The target is a bacterial ScyD/ScyE family protein.

Target sequence: MTGPNPIRKRQEFDNGLYVLESMTAPGFPGPEQFGTGRIVRIEHSGAQRTIASGLTFPTAMTFGPDGALYVSNIGFGVPIPGAGQIVRVEVTD

Starting antibody Fv: VH: QVQLVQSGAEVKKPGSSVKVSCKASGYTFSNAIINWVRQAPGQGLEWMGRVILIYDTTDYAEKFKKRVTITADKSTSTAYMELSSLRSEDTAVYYCARGELVRNLWGYWGQGTLVTVSS VL: EIVLTQSPDFQSVTPKEKVTITCSANSAVNEVYWYQQKPDQSPKLWVHGTDLLASGVPSRFSGSGSGTDFTLTINSLEAEDAATYYCHHFYGSSSTFGGGTKVEIK

This is the structural model for those sequences.
């Protein structure tokens, strides 16, 4: 019934923990899960704040020298060669 | 700049069909996910269906499944919604809204197309 | 099938006062979206990912919630905020809107 585990990545930046989730809709990776990927920041209190939403199967993230978050999006689940893209996400505090 | 421009208002008789167009510009249409939403006068928003261009697939809301056909023409960057067997309760403004495969947020909406069904 | 119930249907609020709009789902969802619509205009994406403001949305707006209960808040109402607000949820081929909340200036 369940598909493969969602990919989750963690990165510390500016005293915050950032968590990437490849999909947040249940099931196997496919068109039903398009746009359910997200990145959240976990505050020290444990509360979470959304940094990016609407992503499709993101697999990796890193901060650039400009302070923006660069996300490897469409890293799986879409069987069209060359569909993957890097998405730039402004991060605000 | 991304724009969605819809066809003009239409007046239709009960029992007929209407086909509303939604022309996209300013981005690659093949990566689009085009949604159709209607709003009857004084009422809320109601999702009708979508087309996913890269997969050439459609999904319809159960309420409209028997009467709606959503298509797209990649060569003209235009999506279409056709609603058949029109009734007076189909009087509404019809909107197209775009997400894309990379970022499926409905950030771009057409201006709306008023369809009036009257005898 | 997910059903979103918004409350209240409308509210008339004195300028600078707080506005609270709720959106309740009949079963748990991952996130909701909010749209602002003014008369004779298309809806505008206002909040996505439950709490992330769309580009250009003033910081007096905030979204919150999880599971079945979600809230849009305007912490100090401005005249330009008079509009109808809709919550929205979708997974792939399943999409639903709340009934809307009309906010007026008293």
């Amino acid at each position: 019934m369940t598909g493969p585990n969602p990919i989750r990545k963690r990165q510390e930046f500016d005293n915050g923990l950032y968590v990437l989730e490849s999909m947040t809709a249940p099931g196997f990776p496919g068109p039903e899960q398009f746009g359910t990927g997200r990145i959240v920041r976990i505050e020290h209190s444990g509360a979470q704040r959304t940094i990016a939403s609407g992503l499709t199967f993101p697999t990796a993230m890193t901060f650039g020298p400009d302070g923006a978050l660069y996300v490897s999006n469409i890293g799986f689940g879409v069987p069209i060669p060359g569909a993957g893209q890097i998405v730039r996400v402004e991060v605000t505090d | 700049q991304v724009q969605l421009v819809q066809s003009g208002a239409e007046v239709k008789k009960p029992g007929s069909s209407v086909k509303v167009s939604c022309k996209a510009s300013g981005y690659t249409f093949s990566n689009a996910i085009i949604n159709w939403v209607r709003q009857a006068p004084g009422q809320g928003l109601e999702w009708m269906g979508r087309v996913i261009l890269i997969y050439d697939t459609t999904d319809y809301a159960e309420k409209f499944k028997k009467r709606v056909t959503i298509t797209a023409d990649k060569s003209t960057s235009t999506a279409y919604m056709e609603l058949s067997s029109l009734r007076s309760e189909d009087t509404a403004v019809y909107y197209c809204a775009r997400g894309e495969l990379v970022r499926n947020l409905w950030g771009y909406w057409g201006q709306g197309t008023l369809v009036t069904v009257s005898s | 099938e997910i059903v979103l119930t918004q409350s209240p249907d409308f509210q008339s609020v004195t300028p600078k006062e707080k506005v609270t709009i709720t959106c309740s789902a009949n079963s748990a969802v991952n996130e909701v979206y909010w749209y602002q619509q003014k008369p004779d205009q298309s809806p505008k994406l206002w909040v996505h990912g439950t709490d992330l403001l769309a580009s250009g949305v003033p910081s007096r707006f905030s979204g919150s919630g999880s599971g079945t209960d979600f809230t849009l808040t305007i912490n100090s109402l401005e005249a330009e905020d008079a509009a109808t607000y809709y919550c929205h949820h979708f997974y792939g081929s399943s999409s639903t809107f709340g009934g809307g909340t009309k906010v007026e200036i008293k």

All the structures and effects described here are computed predictions, and none has been checked by experiment.

The first variant is L:E31M, and the modelled interaction gets stronger. (H: and L: mark the heavy and light chains, each numbered sequentially; unprefixed residues belong to the target.) In CDR-L1, L:Glu31 only brushes Gly35, Arg38 and Ser53, and methionine sits just as loosely, so its own contacts explain little. The benefit may be indirect, since hydrogen bonds appear from H:Asn104 to the Phe34 backbone and from the L:Gly49 backbone to Ser53. This becomes the working design.

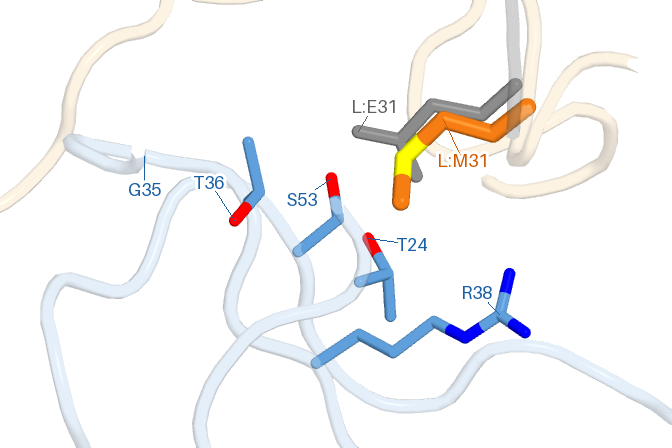
L:E31M beside Thr24, Arg38 and Ser53, with the old side chain gray, the new one orange and target residues blue. Each close-up shows one of several predicted models, with close polar atoms joined by dashes; some don't hold up in repeat predictions, and the text doesn't count them.

H:V102A, in CDR-H3, is predicted to stabilize the complex. Alanine gives up valine's packing against Gln85, but keeps the backbone hydrogen bond to Asn73 and adds a main-chain bond with Thr56. A smaller side chain may let the loop settle more comfortably against the target. The edit is kept.

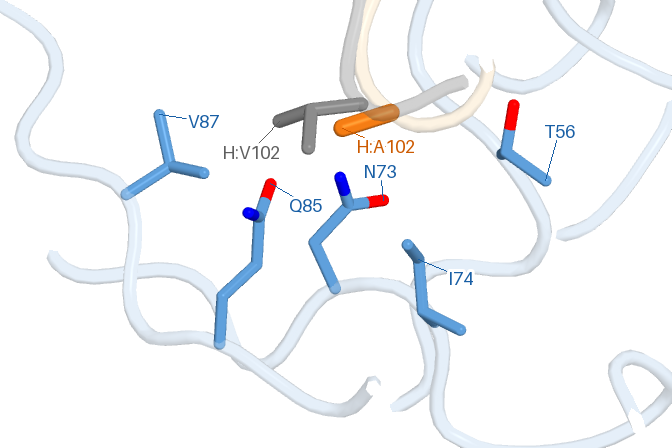
H:V102A with Thr56, Asn73 and Gln85.

With H:L101G, H:A102V and L:S93G together, the modelled interaction gets much weaker. No reliable pose emerges, so we can only consider what is removed: H:Leu101 lay against Phe34, Ile74 and Val78, and L:Ser93, in CDR-L3, offered its hydroxyl to Glu32. Glycine can do neither job and also loosens the backbone. Any of the edits could contribute, and all are dropped.

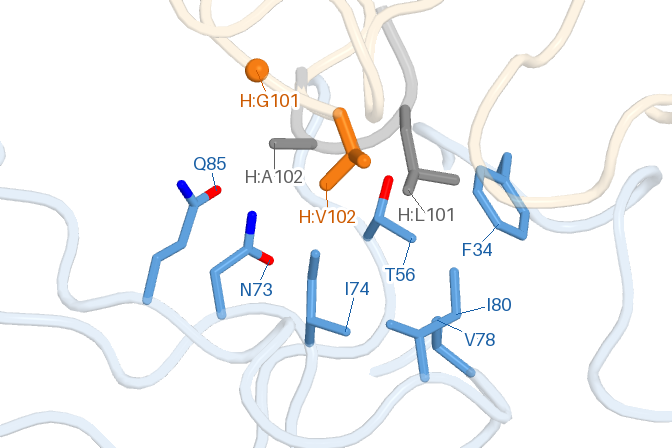
H:A102V and H:L101G among Phe34, Thr56, Asn73, Ile74 and Val78.

Combining H:Y55F, H:A102V and H:R103I is predicted to destabilize the complex. In CDR-H2, H:Phe55 trades tyrosine's contact with Pro31 for Ile80. Valine regains Gln85, although it was the poorer choice at H:102 before. H:Ile103 rests on Gly54 but lacks arginine's hydrogen bond to the Ser53 backbone and its contact with Leu55. We cannot separate these costs, and the working design stays as it is.

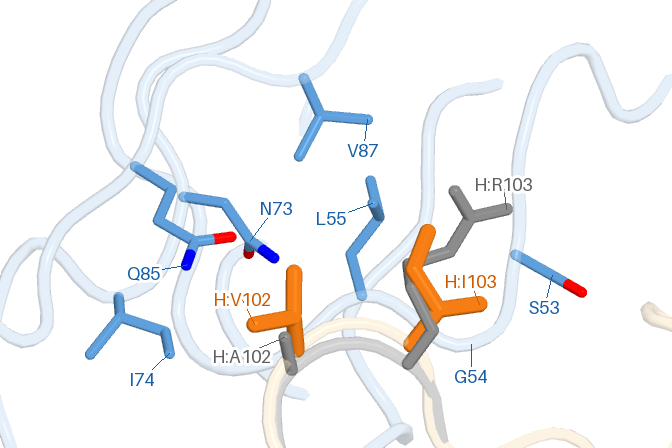
H:A102V and H:R103I near Ser53, Gly54, Leu55, Asn73 and Gln85.

The pair H:N104D and L:F90R makes the modelled interaction stronger. Aspartate keeps the main-chain bond with Gly54 but loses asparagine's bond to the Phe34 backbone. L:Arg90 just grazes Phe34, where phenylalanine had no lasting target contact. Neither change obviously explains the gain, which may come from elsewhere: H:Arg50 now hydrogen-bonds to the Pro31 backbone, and L:Met31 settles against Arg38. Both edits are carried forward.

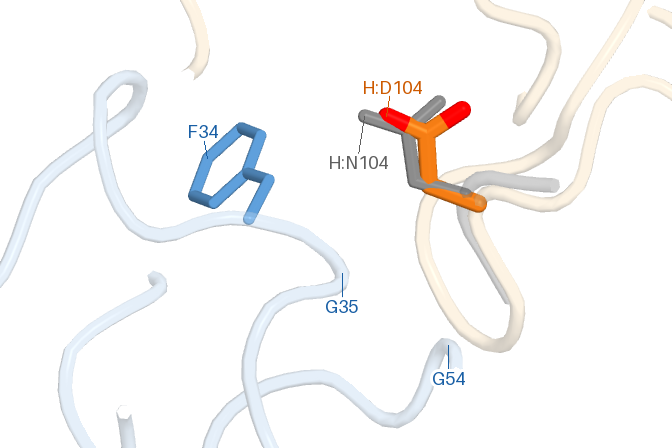
H:N104D beside Phe34, Gly35 and Gly54.

For H:Y55F, H:A102Y and L:D51Q, the prediction is a strongly destabilized complex. H:Phe55 exchanges Pro79 for Ile80, and H:Tyr102 adds packing on Ile74 and Gln85. In CDR-L2, L:Gln51 keeps aspartate's hydrogen bonding to Thr50 and also reaches the Gln48 backbone. These richer contacts do not explain the loss, though strain from a large ring at H:102 would fit the earlier preference for alanine. None of the edits is kept.

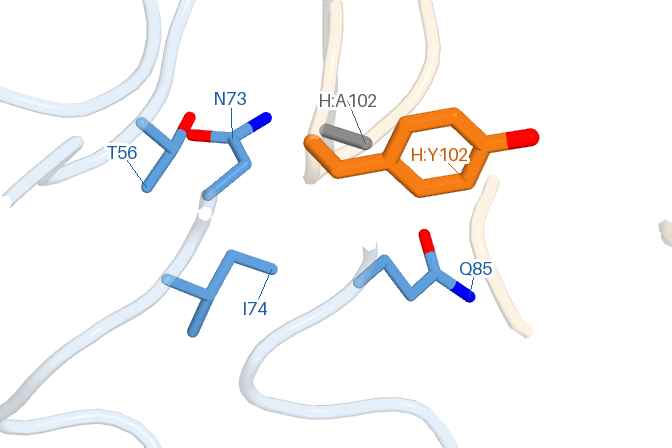
H:A102Y with Thr56, Asn73, Ile74 and Gln85.

H:I54W leaves the modelled interaction essentially unchanged. This CDR-H2 position lies against Ile80 with either side chain, so the larger ring finds no new partner. Elsewhere, H:Arg103 gains contact with Gly54 while H:Leu101 loses Ile74. The working design keeps its isoleucine.

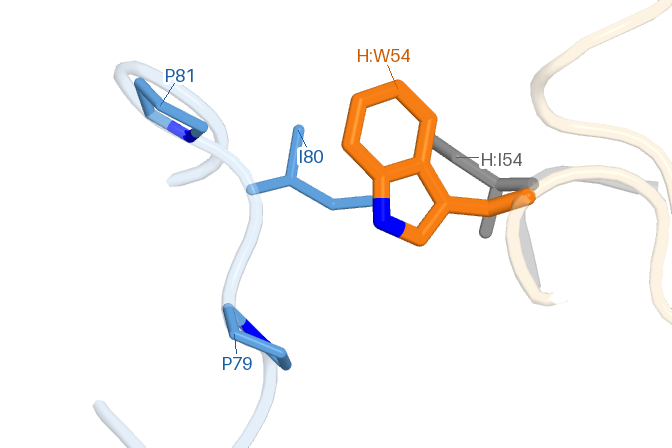
H:I54W next to Pro79, Ile80 and Pro81.

H:R103I with H:D104L has no appreciable effect on predicted stability. Isoleucine surrenders arginine's bond to the Ser53 backbone and hardly meets the target. H:Leu104 keeps the main-chain bond with Gly54 and adds packing on Phe34 and Gly35. A loss and a gain may cancel here, or both positions may simply be tolerant. The pair is not adopted.

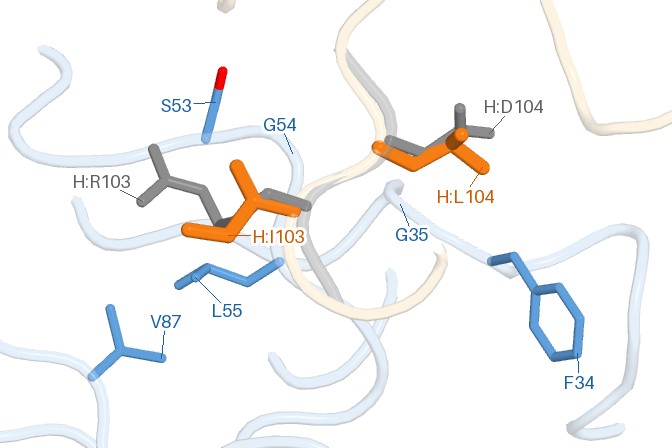
H:R103I and H:D104L near Phe34, Gly35, Ser53, Gly54 and Leu55.

When H:I52D is paired with L:G49N, the modelled interaction weakens sharply. The complex has no dependable pose, so the new contacts are unknown. H:Ile52, in CDR-H2, had rested on Phe34, and a carboxylate is a poor partner for an aromatic face. L:Gly49, in CDR-L2, had bonded to Thr50 through its backbone, an approach that a side chain could obstruct. Both edits are discarded.

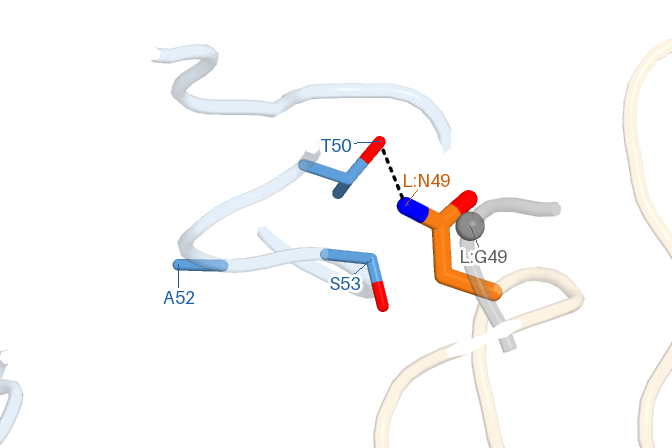
L:G49N beside Thr50, Ala52 and Ser53.

Together, H:I54W, H:Y55L and H:L101V are predicted to stabilize the complex. Tryptophan now spreads over Val78 and Ala83 as well as Ile80. H:Leu55 keeps tyrosine's contacts with Phe34 and Pro79 and adds Ile80. H:Val101 swaps Ile74 for Val78 while retaining Phe34 and the backbone bond to Thr56. Since tryptophan alone made no difference, its smaller neighbours may be giving it room on this hydrophobic loop, or may help in their own right. All three join the working design.

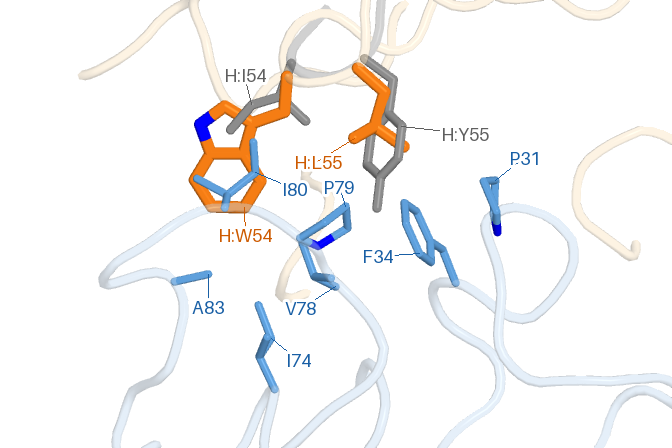
H:Y55L and H:I54W with Phe34, Val78, Pro79, Ile80 and Ala83.

The modelled interaction becomes far weaker with H:I52F and L:D51Y. H:Phe52 touches Pro31 as well as Phe34, but H:Trp54 loses Val78 and Ala83, and H:Leu55 loses Phe34, which suggests crowding. L:Tyr51 still lies against Thr50, without aspartate's hydrogen bonds to its side chain and backbone. Either change could be costly, and neither is retained.

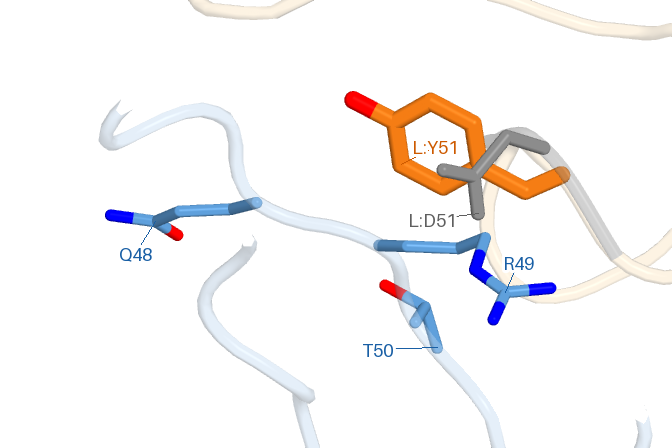
L:D51Y alongside Gln48, Arg49 and Thr50.

On its own, H:I52R is predicted to destabilize the complex. Arginine keeps the Phe34 contact, packs against Pro31 and hydrogen-bonds to its backbone. However, H:Arg50 loses its own bond to that backbone, H:Trp54 slips off Val78 and Ala83, and H:Asp59 comes close to the similarly charged Glu32. The long side chain appears to gain contacts at its neighbours' expense, so isoleucine stays.

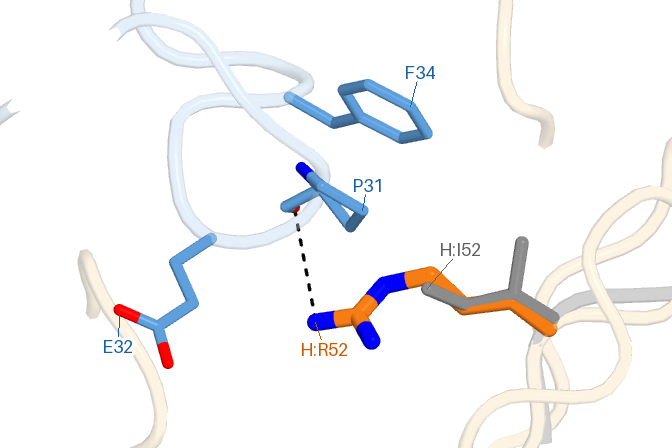
H:I52R with Pro31, Glu32 and Phe34.

L:G49M makes the modelled interaction much weaker. Methionine packs against Arg38 and Ser53, but glycine's backbone hydrogen bonds to Thr50 and Ser53 disappear. L:Asn30 and L:Met31 also lose their hold on Arg38, and L:Leu52 leaves Ala52. The likely reason is that a side chain here wedges the light chain away from the target's strands. We keep the glycine.

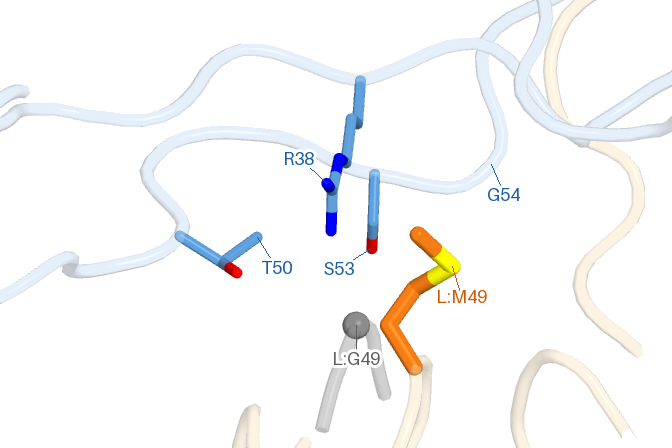
L:G49M among Arg38, Thr50, Ser53 and Gly54.

A large predicted destabilization follows from H:V101M, L:D51S and L:Y91K. H:Met101 reproduces valine's contacts, so the visible losses are in the light chain. L:Ser51 bonds to the Thr50 side chain but no longer reaches its backbone or packs against it. In CDR-L3, L:Lys91 touches only Ala25, whereas the tyrosine ring also covered Pro26 and Glu32. The individual costs remain uncertain, and the working design is unchanged.

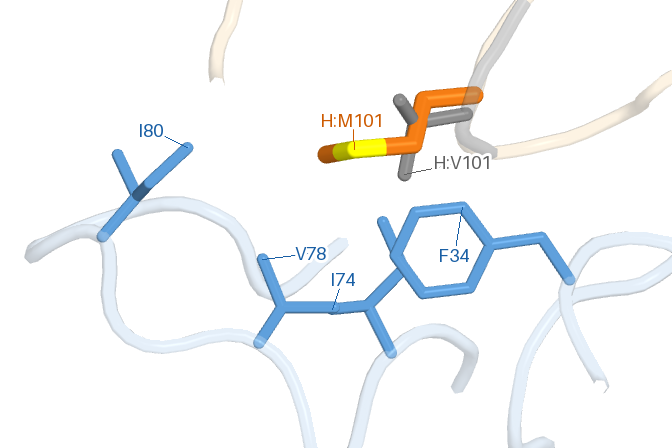
H:V101M with Phe34, Ile74, Val78 and Ile80.

With H:V101Q, the modelled interaction gets weaker. Glutamine touches Ile80 instead of Phe34 and Val78, and the backbone bond to Thr56 is lost. CDR-H2 shifts too, with H:Leu55 leaving Pro79 and Ile80, and H:Trp54 trading Ala83 for Phe34. A polar amide probably suits this hydrophobic site poorly, and valine remains.

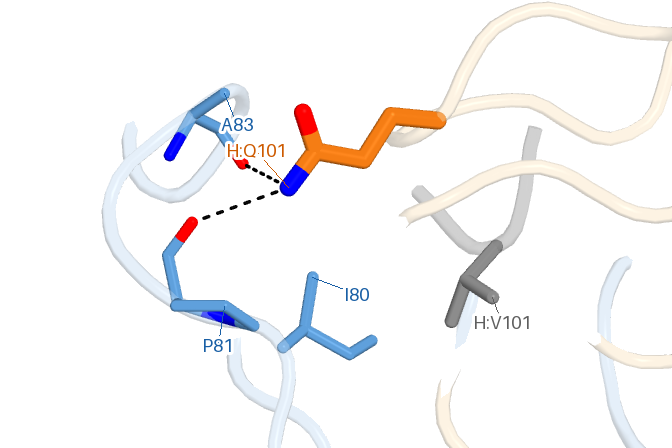
H:V101Q near Ile80, Pro81 and Ala83, with the old binder overlaid on the new pose.

H:V101L plus L:D51F is predicted to destabilize the complex severely. Leucine keeps Phe34 and the Thr56 bond, but both it and H:Trp54 are out of contact with Val78. L:Phe51 lies on Thr50 without aspartate's hydrogen bonding, and the L:Gly49 backbone loses Thr50 too. Because earlier working designs carried H:Leu101, suspicion falls more on L:D51F, though this variant does not isolate it. Both are set aside.

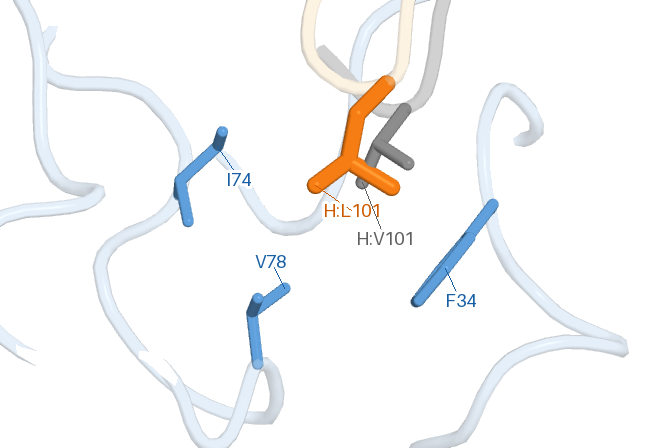
H:V101L beside Phe34, Ile74 and Val78.

H:W54F and L:S93A together weaken the modelled interaction. The smaller H:Phe54 ring holds Val78 and Ile80 and gains Phe34, but misses Ala83. L:Ala93 keeps the backbone bond to Glu32 while losing the one made by serine's hydroxyl, and L:Tyr91 also comes away from Glu32. Either edit may be responsible, and neither is carried forward.

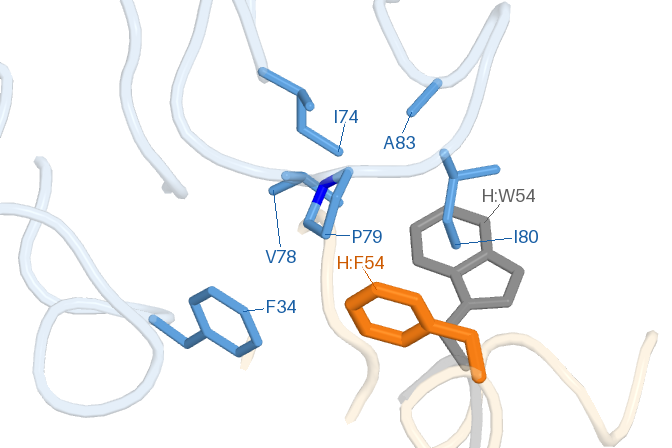
H:W54F with Phe34, Val78, Ile80 and Ala83.

The best design overall therefore carries H:I54W, H:Y55L, H:L101V, H:V102A, H:N104D, L:E31M and L:F90R. Its modelled interaction is much stronger than that of the starting antibody, and its interface is predicted with confidence.

Final sequence: VH: QVQLVQSGAEVKKPGSSVKVSCKASGYTFSNAIINWVRQAPGQGLEWMGRVILWLDTTDYAEKFKKRVTITADKSTSTAYMELSSLRSEDTAVYYCARGEVARDLWGYWGQGTLVTVSS VL: EIVLTQSPDFQSVTPKEKVTITCSANSAVNMVYWYQQKPDQSPKLWVHGTDLLASGVPSRFSGSGSGTDFTLTINSLEAEDAATYYCHHRYGSSSTFGGGTKVEIK

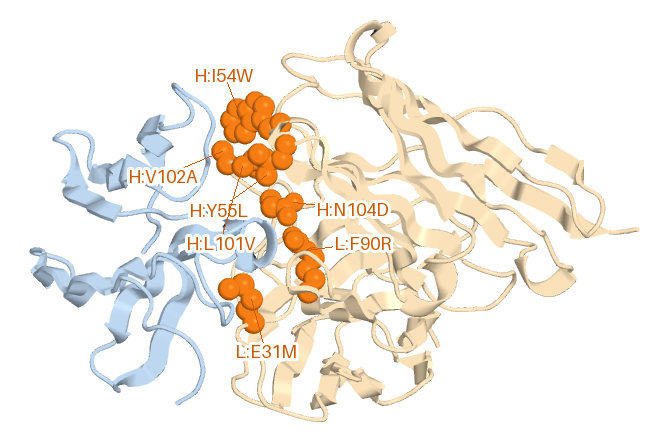
The whole final complex, with the target pale blue, the binder pale orange and side chains that differ from the start as orange spheres.

So what does this target want? Over Phe34 and the loop from Val78 to Ala83, the predictions favor hydrophobic side chains that fit together: isoleucine at H:52, leucine at H:55 and valine at H:101, with tryptophan at H:54 in that company. They disfavor charge or extra bulk at H:52 and a polar side chain at H:101.

Along Gly54, Thr56 and Asn73, they favor CDR-H3 binding through its backbone, with a small alanine at H:102. H:103 and H:104 seem more forgiving, at least when changed together.

At Thr50 and Ser53, the predictions favor glycine at L:49 and aspartate at L:51. Every variant replacing either fares far worse in the model, although only the glycine is tested alone. They also prefer methionine to glutamate at L:31, near Arg38. With less certainty, they support keeping the L:Tyr91 ring against Ala25 and Pro26, and the L:Ser93 hydroxyl on Glu32. Above all, they argue against gaining a side-chain contact at the cost of backbone hydrogen bonds or a neighbour's packing.